User: The target is the acetolactate synthase small subunit from Pyrobaculum, possibly just one domain of it.

Target sequence: MWRISAILPKSLDGLGRLVAITRRAKVEVLKMTVTTNDMRTYNVVLEIRGEPDEVNWLVAKLDKLPEILSIEQINIGP

Starting antibody Fv, numbered sequentially along each chain: VH: QVHLVQSGSELKKPGASVKVSCKASGYTFTGNDMKWVRQAPGQGLEWMGWIDPDDGETAYAQGFTGRFVFSLDTSVDTAFLEISSLKTEDTGIYYCATTQYKLSFEFGRPGTLKNVWGRGTLVTVSS VL: QSVLTQPPSASGTPGQSVNISCSGSSSDIRDRAVYWYQQLPGTAPKLLIYRNNRRPSGVPDRFSGSKSDTSASLAISGLRSEDEADYYCATTDAITMISLFGGGTKLTVL

This is the structural model for those sequences.
């Protein structure tokens, strides 16, 4: 299981693109959290289960989004 | 290991065309854009654009939106750059590059990435 | 339009630290991810830093990145003669999805 953490500008359009890309992924989304601490950015956290290649695909597609300021994936166990 | 193997040097006259290849070995094309970079003699690096192996979507930098075409042959994991109507200012080294994302299988560890470049293809355009 | 400005040269002595700067607008630096590339003479570029301050596999921790609103910095500690190279900062244009390179900095190790 992996946690993908992304930071993007506070924009519903950008968030919508992130969700649209995630919908295409062959992974199971167990949790999605959207927060803002600075009123300028969203911090989006996805907790997902899937095959490593499918998770890497999702990271690559999200990293391609013009709005993504930061992206990281962390192993969170089975 | 992922390697990008580029085709050999090219010597062309103005007005001709050239097609540079970039063969990926060590994995099948998936998810990661193939990017192209030009470096004129004695100059810095210049991003030309990218092509997405999933659907063939392309993006070209300003200045590369006419005579430059990116393409793929996914049956042989090869990307191509075609330059038509060659000009002397097209002389330079052309690189392909891609990024692989590496998951961590150790609890609490972040993943990393590996950035892979071809060795470059020298294209010389001279009368 | 967008321009990333780097000093054309930098120098240091073995064992010391050096910083290479990259200046741009807040839309190019603060609002985008910054990347750093090393190009050794006669070779292809190599990614040193991605997403402002992250290192790819195989890049030693003596290379580090940081940024502010209009400036990014590549720090190289424990300078070695093999660090003599050209260094480029880069960012991605949010509209075109195309990276933009700085002009490059030639680092000399004296």
């Amino acid at each position: 299981m992996w946690r993908i953490s992304a930071i993007l500008p506070k924009s519903l359009d950008g968030l919508g693109r992130l969700v649209a890309i995630t919908r295409r992924a062959k992974v199971e989304v167990l949790k999605m959290t959207v927060t803002t601490n600075d009123m300028r950015t969203y911090n989006v956290v996805l907790e997902i289960r899937g095959e490593p290649d499918e998770v890497n695909w999702l990271v690559a597609k999200l990293d391609k989004l013009p709005e993504i300021l930061s992206i990281e994936q962390i192993n969170i166990g089975p | 290991q992922v390697h990008l193997v580029q085709s050999g040097s090219e010597l062309k006259k103005p007005g001709a065309s050239v097609k540079v290849s970039c063969k990926a070995s060590g994995y099948t094309f998936t998810g990661n854009d193939m990017k192209w970079v030009r470096q004129a003699p004695g100059q810095g690096l210049e991003w030309m654009g990218w092509i997405d192996p999933d659907d063939g979507e392309t993006a070209y930098a300003q200045g590369f939106t006419g005579r430059f075409v990116f393409s793929l042959d996914t049956s042989v994991d090869t990307a191509f750059l075609e330059i038509s109507s060659l000009k002397t200012e097209d002389t330079g080294i052309y690189y392909c590059a891609t990024t692989q994302y590496k998951l961590s299988f150790e609890f609490g560890r972040p993943g990393t990435l590996k950035n892979v470049w071809g060795r470059g293809t020298l294209v010389t355009v001279s009368s | 339009q967008s321009v990333l400005t780097q000093p054309p040269s930098a120098s240091g002595t073995p064992g010391q630290s050096v910083n290479i700067s990259c200046s741009g607008s807040s839309s190019d630096i603060r609002d985008r991810a910054v990347y750093w590339y090393q190009q050794l003479p006669g070779t292809a570029p190599k990614l040193l830093i991605y997403r402002n301050n992250r290192r790819p596999s195989g890049v030693p921790d003596r290379f580090s990145g940081s940024k502010s609103d209009t400036s990014a910095s590549l720090a190289i500690s424990g300078l070695r003669s093999e660090d003599e190279a050209d260094y480029y900062c880069a960012t991605t244009d949010a509209i075109t999805m195309i990276s933009l390179f700085g002009g490059g900095t030639k680092l000399t190790v004296l």

All structures and outcomes here are computed, and none has experimental support.

Heavy-chain Y101 in CDR-H3 lies against target V59, A60 and D63 and hydrogen-bonds to D63, while heavy-chain F105 rests on target W2 and P52. Do Y101F and F105S together loosen the binder's hold?

Reply: No, the predicted hold is about the same, so the starting design stays. F101 keeps the packing but loses the bond to D63. S105 gives up its packing and makes a backbone hydrogen bond to target N75, which may compensate.

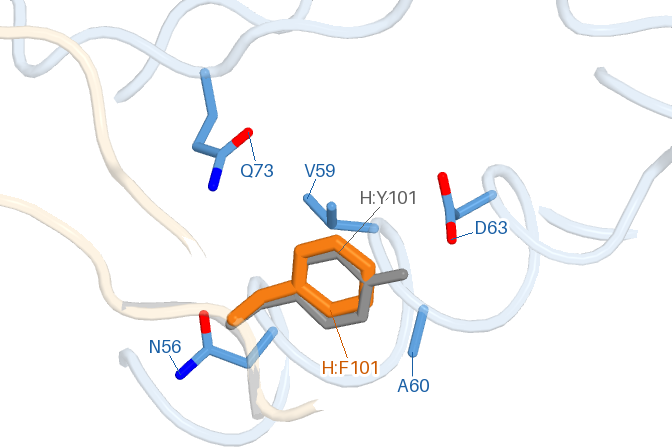
Heavy-chain Y101F near target V59, A60 and D63, with the old side chain gray, the new one orange and target residues blue. Dashes in these pictures mark polar contacts in a single prediction; the text follows the consensus of the predictions, so the two can differ.

User: Heavy-chain D33 in CDR-H1 forms a salt bridge with target K64. Heavy-chain D54 in CDR-H2 forms one with target K61 and hydrogen-bonds to target W57. Do D33Q and D54Y compromise recognition?

Reply: Yes, predicted recognition suffers. Y54 contacts target E54 and W57, but both salt bridges disappear, and heavy-chain W50 leaves K64. Despite new contacts elsewhere, these helix lysines probably prefer acidic partners.

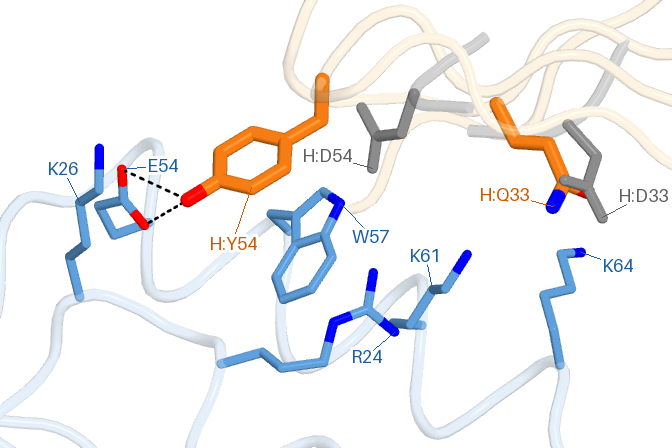
Heavy-chain D33Q and D54Y with target E54, W57, K61 and K64.

User: Is heavy-chain Y101F alone, removing the hydroxyl that bonds to target D63, expected to enhance or reduce affinity?

Reply: It is expected to do neither. The ring still covers target V59, A60 and D63, although the hydrogen bonds to D63 and N56 go. Packing seems to be this residue's main contribution.

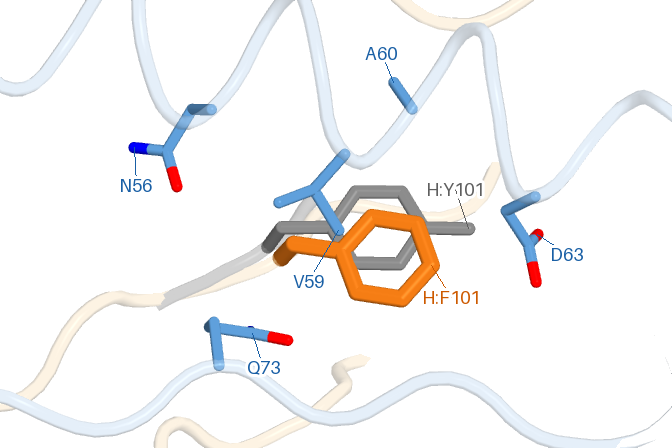
Heavy-chain Y101F with target N56, V59, A60 and D63.

User: Light-chain D31 in CDR-L1 only grazes target L69. Does D31V weaken the hold?

Reply: No, the modelled hold is essentially unaffected. Valine brushes target P9, P66, E67 and L69, probably too lightly to matter.

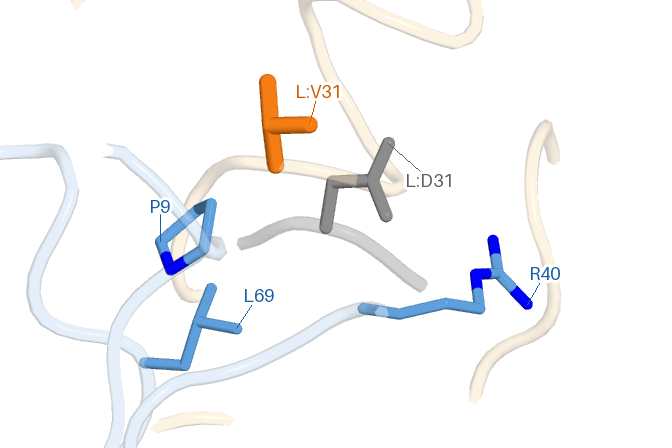
Light-chain D31V with target P9, R40 and L69.

User: Heavy-chain L103 in CDR-H3 nestles among target W2, P52, V55, N56 and Q73. Does L103Y, combined with heavy-chain D33E at the salt bridge to target K64, compromise recognition?

Reply: Yes, predicted recognition is far worse, and the binder cannot be placed reliably. Tyrosine may crowd the pocket, or the longer glutamate may misalign the salt bridge; the pair cannot tell us which.

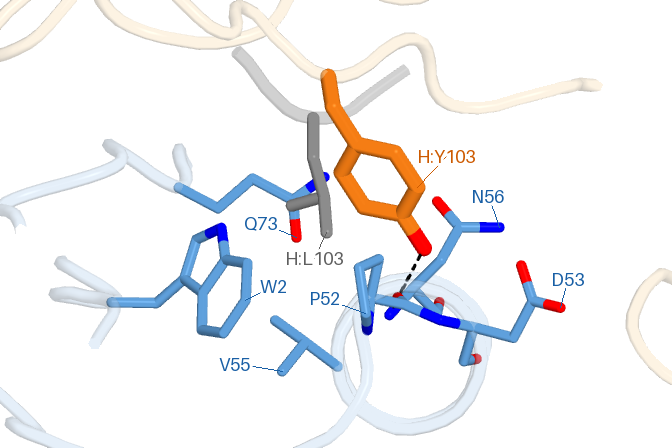
Heavy-chain L103Y with target W2, P52, V55, N56 and Q73.

User: Heavy-chain G111 in CDR-H3 makes a backbone-to-backbone hydrogen bond with target Q73. Is G111K expected to enhance or reduce affinity?

Reply: It is expected to reduce it sharply, leaving no trustworthy binding arrangement. The loop runs along a target strand here, and that close approach may need glycine's small size or flexibility.

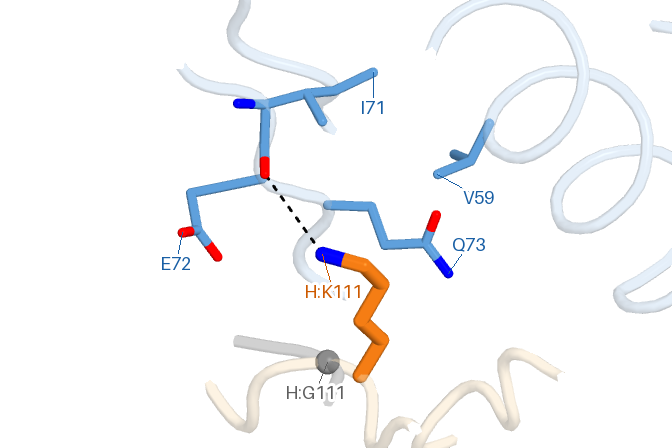
Heavy-chain G111K with target V59, I71, E72 and Q73.

User: Heavy-chain L103 and F105 both touch target W2 and P52. Do L103I and F105G loosen the hold?

Reply: Yes, the predicted hold is weaker. I103 stays in the pocket but loses target V55, and G105 has no side chain to pack. New backbone hydrogen bonds to target N56 and N75 apparently fail to offset the thinner hydrophobic contact.

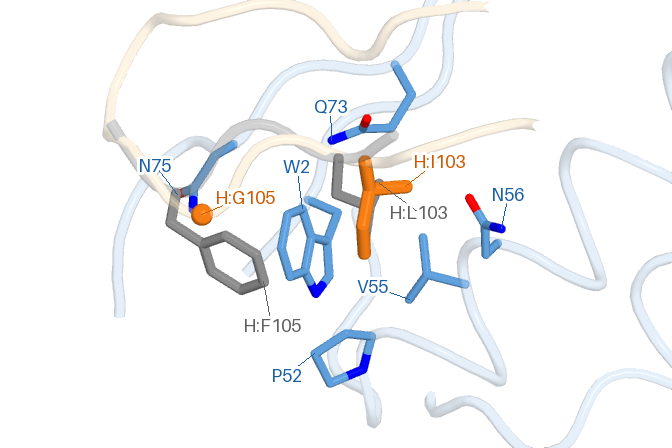
Heavy-chain L103I and F105G with target W2, P52, V55, N56 and N75.

User: Heavy-chain G108 pairs its backbone with that of target N75. Does G108I compromise recognition?

Reply: Yes, severely in the prediction, which finds no dependable placement. Isoleucine branches right beside the backbone and may prevent the shape this turn of CDR-H3 needs.

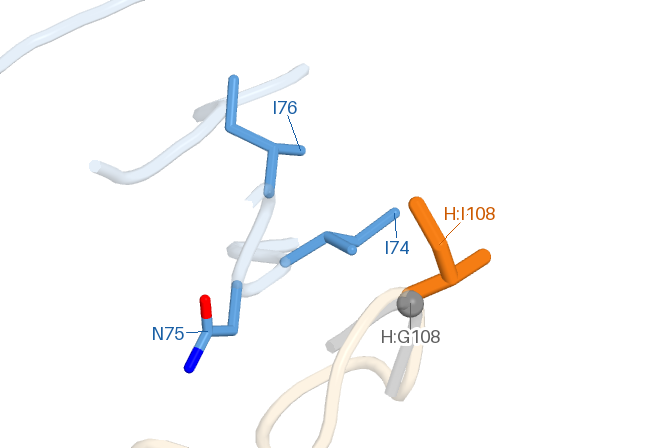
Heavy-chain G108I with target I74, N75 and I76.

User: Heavy-chain D52 in CDR-H2 forms salt bridges with target K61 and K64, and light-chain A94 in CDR-L3 touches target P66. Are D52F and A94Y expected to enhance or reduce affinity?

Reply: They are expected to reduce it. F52 lies against target W57, A60 and K61, and Y94 still meets P66. Heavy-chain D55 and E57 pick up K61, but the double salt bridge is gone. That loss or the added bulk at either site could be responsible.

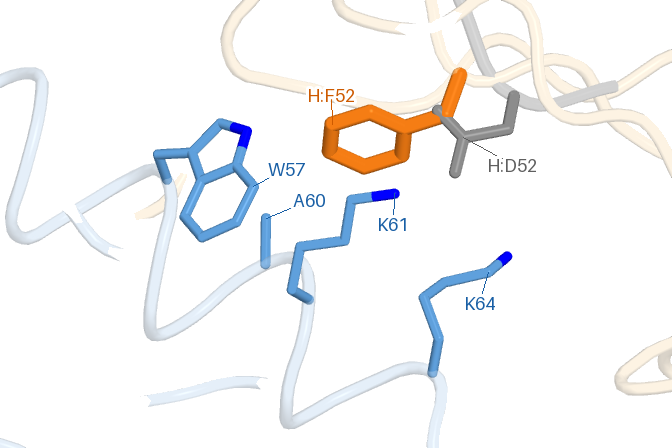
Heavy-chain D52F with target W57, A60, K61 and K64.

User: Heavy-chain E57 in CDR-H2 just reaches target K64, and heavy-chain L103 fills the pocket by target W2 and V55. Do E57L and L103F weaken the hold?

Reply: Yes, the predicted hold drops, and the binder's position becomes uncertain. This again hints that an aromatic ring fits poorly at 103, though removing an acid near K64 may also count.

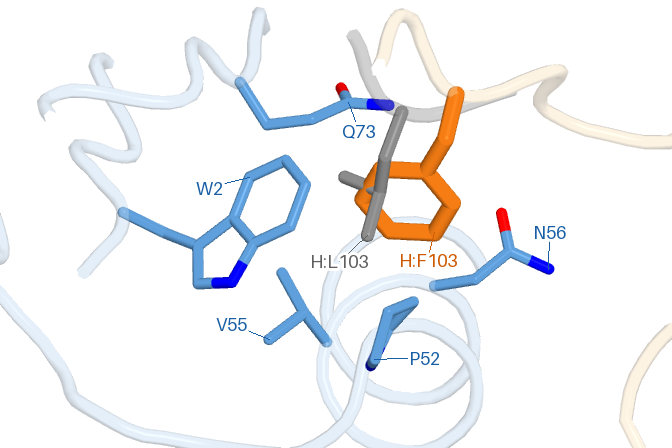
Heavy-chain L103F with target W2, P52, V55, N56 and Q73.

User: Light-chain R51 in CDR-L2 forms a salt bridge with target D63, hydrogen-bonds to the backbones of target D63 and I68, and leans on I68. Does R51I compromise recognition?

Reply: Yes, computed recognition is poorer, with no convincing arrangement of the complex. Isoleucine is shorter and wholly nonpolar, so it probably cannot reach across or satisfy D63.

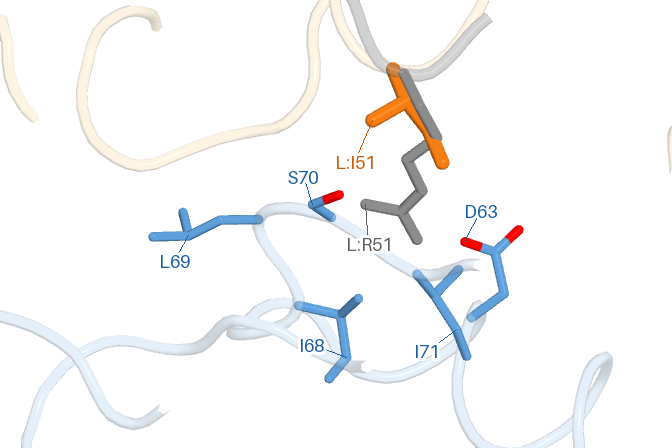
Light-chain R51I with target D63, I68, L69, S70 and I71.

User: Is light-chain R51Y, replacing that same arginine beside target D63 and I68, expected to enhance or reduce affinity?

Reply: It is expected to enhance it greatly, making this the best design so far. Y51 hydrogen-bonds to D63 and lies against target S70 and I71. Light-chain A33 now meets target L69, and light-chain R54 trades its salt bridge with target E72 for packing there and a hydrogen bond to the I71 backbone. Tyrosine probably suits the site by serving the acid while covering the neighbouring strand.

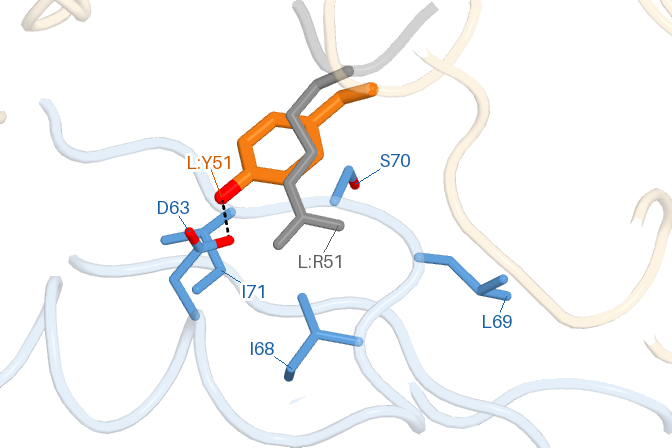
Light-chain R51Y with target D63, I68, L69, S70 and I71.

User: With light-chain Y51 carried forward, does heavy-chain P110H loosen the hold? The proline rests against target E72.

Reply: No, the predicted hold hardly changes, so proline stays. H110 hydrogen-bonds to E72 and touches target I74, and light-chain R54 regains its salt bridge with E72. These contacts do not explain the lack of gain.

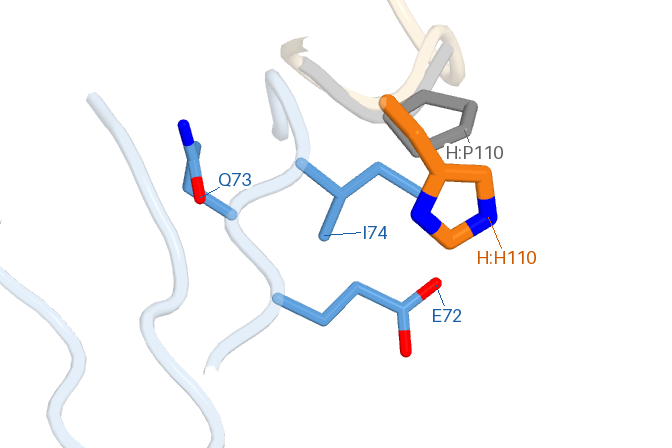
Heavy-chain P110H with target E72, Q73 and I74.

User: Heavy-chain D54 pairs with target K61, and heavy-chain F105 covers target W2 and P52. Do D54P and F105L compromise recognition?

Reply: Yes, predicted recognition declines. P54 merely skims target W57, and L105 swaps packing for a backbone hydrogen bond to target N75. The K61 salt bridge goes, as does one between heavy-chain E57 and target K64. Lost charge pairing is a plausible cause, though neither substitution is isolated.

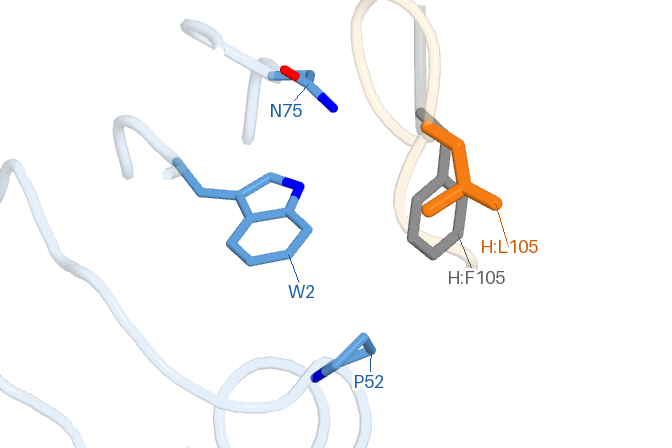
Heavy-chain F105L with target W2, P52 and N75.

User: Heavy-chain L103 occupies its mostly nonpolar pocket, and light-chain Y51 hydrogen-bonds to target D63. Are L103D and Y51F expected to enhance or reduce affinity?

Reply: They are expected to reduce it. D103 keeps only target W2, and heavy-chain S104 loses its backbone bonds to target W2 and N75. F51 still packs, with light-chain Y35 taking over the bond to D63. A charge in the pocket looks the likelier cause, but the missing hydroxyl may contribute.

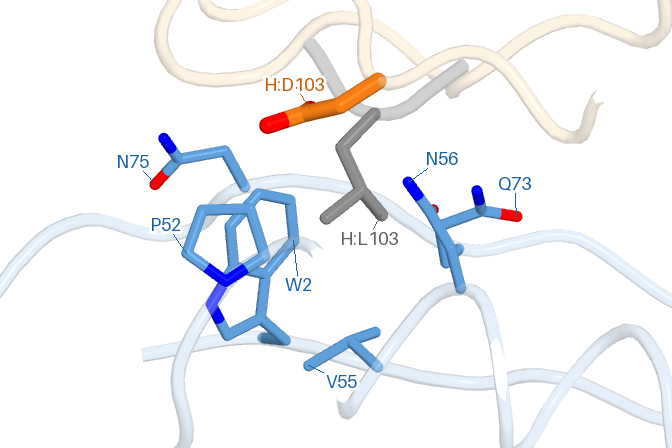
Heavy-chain L103D with target W2, P52, V55, N56 and Q73.

User: Heavy-chain Y101 still bonds to target D63, and heavy-chain F105 still rests on target W2 and P52. With light-chain Y51 present, do Y101F and F105S weaken the hold?

Reply: No, the predicted hold becomes firmer, and this variant is now the best design so far. F101 keeps its packing without the D63 bond, and S105 makes a backbone hydrogen bond to target N75. Those local changes match the earlier neutral result, so they do not explain the gain. Perhaps Y101's hydroxyl is redundant once Y51 engages D63, but neither substitution can take sole credit.

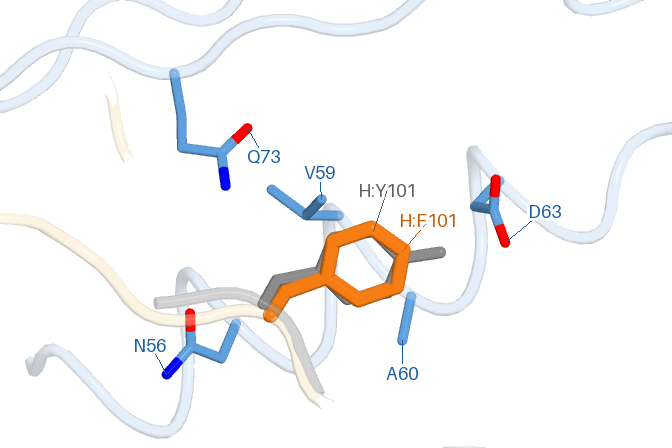
Heavy-chain Y101F with target N56, V59, A60 and D63.

User: In that design, heavy-chain F107 lies against target I76 and G77, and heavy-chain G108 pairs with the backbone of target N75. Do F107P and G108E compromise recognition?

Reply: No, modelled recognition is about the same, and the pair is not kept. P107 makes only faint contact with N75, while E108 preserves the backbone bond. Glycine is thus not essential here, at least beside proline, perhaps because glutamate lacks isoleucine's branching next to the backbone.

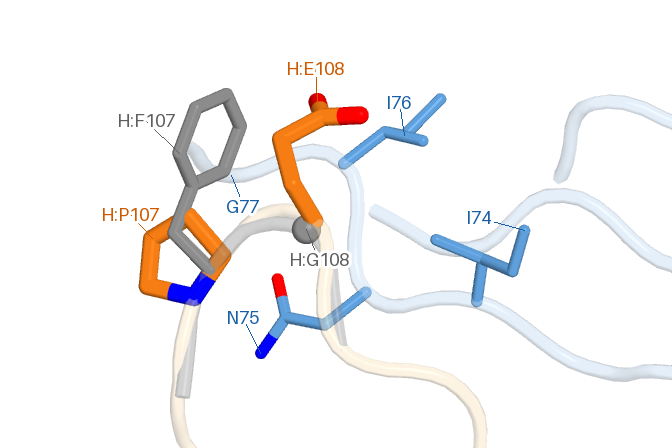
Heavy-chain F107P and G108E with target I74, N75, I76 and G77.

User: Light-chain A94 touches target P66. Is A94Y alone expected to enhance or reduce affinity?

Reply: It is expected to reduce it, so alanine stays. Y94 still meets P66, and light-chain Y51 and R54 add contacts with target L69 and E72. The contacts offer no clear explanation, though a small residue may fit this loop better.

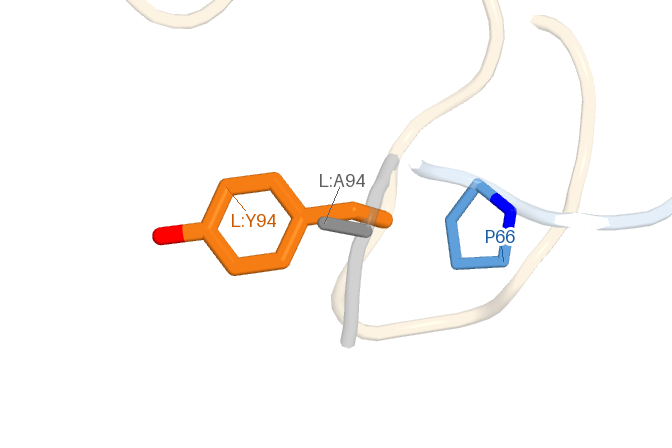
Light-chain A94Y with target P66.

User: Which design is best overall, and what does this target want?

Reply: The best carries light-chain R51Y with heavy-chain Y101F and F105S. It is predicted to bind far better than the start, with a moderately confident interface.

Final sequence: VH: QVHLVQSGSELKKPGASVKVSCKASGYTFTGNDMKWVRQAPGQGLEWMGWIDPDDGETAYAQGFTGRFVFSLDTSVDTAFLEISSLKTEDTGIYYCATTQFKLSSEFGRPGTLKNVWGRGTLVTVSS VL: QSVLTQPPSASGTPGQSVNISCSGSSSDIRDRAVYWYQQLPGTAPKLLIYYNNRRPSGVPDRFSGSKSDTSASLAISGLRSEDEADYYCATTDAITMISLFGGGTKLTVL

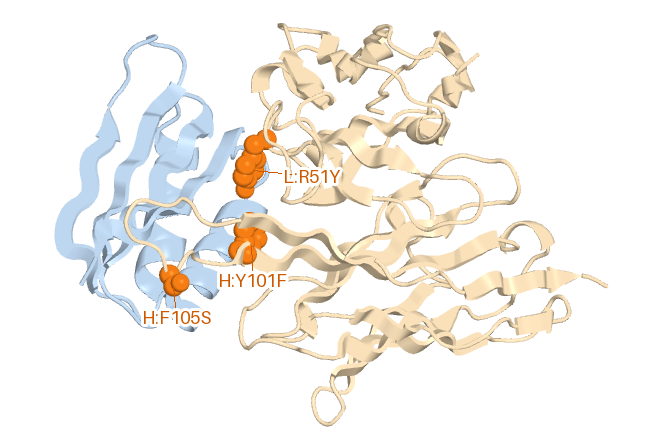
The final complex, with the target pale blue, the binder pale orange and side chains that differ from the start as orange spheres.

The predictions favor tyrosine at light-chain 51, bonding to target D63 while covering S70 and I71. They favor acids at heavy-chain 33, 52, 54 and 57 facing target K61 and K64, and leucine at heavy-chain 103 in the pocket by target W2, P52 and V55, although those positions were only changed in pairs. Phenylalanine at heavy-chain 101 covers the target helix, and works best alongside heavy-chain S105 and light-chain Y51.

They also favor keeping the CDR-H3 backbone paired with target Q73 and N75, with glycine at heavy-chain 111, and keeping light-chain 94 small. They disfavor isoleucine at heavy-chain 108 or light-chain 51, ring-shaped or charged replacements for heavy-chain L103, and removing the acids that face the lysines.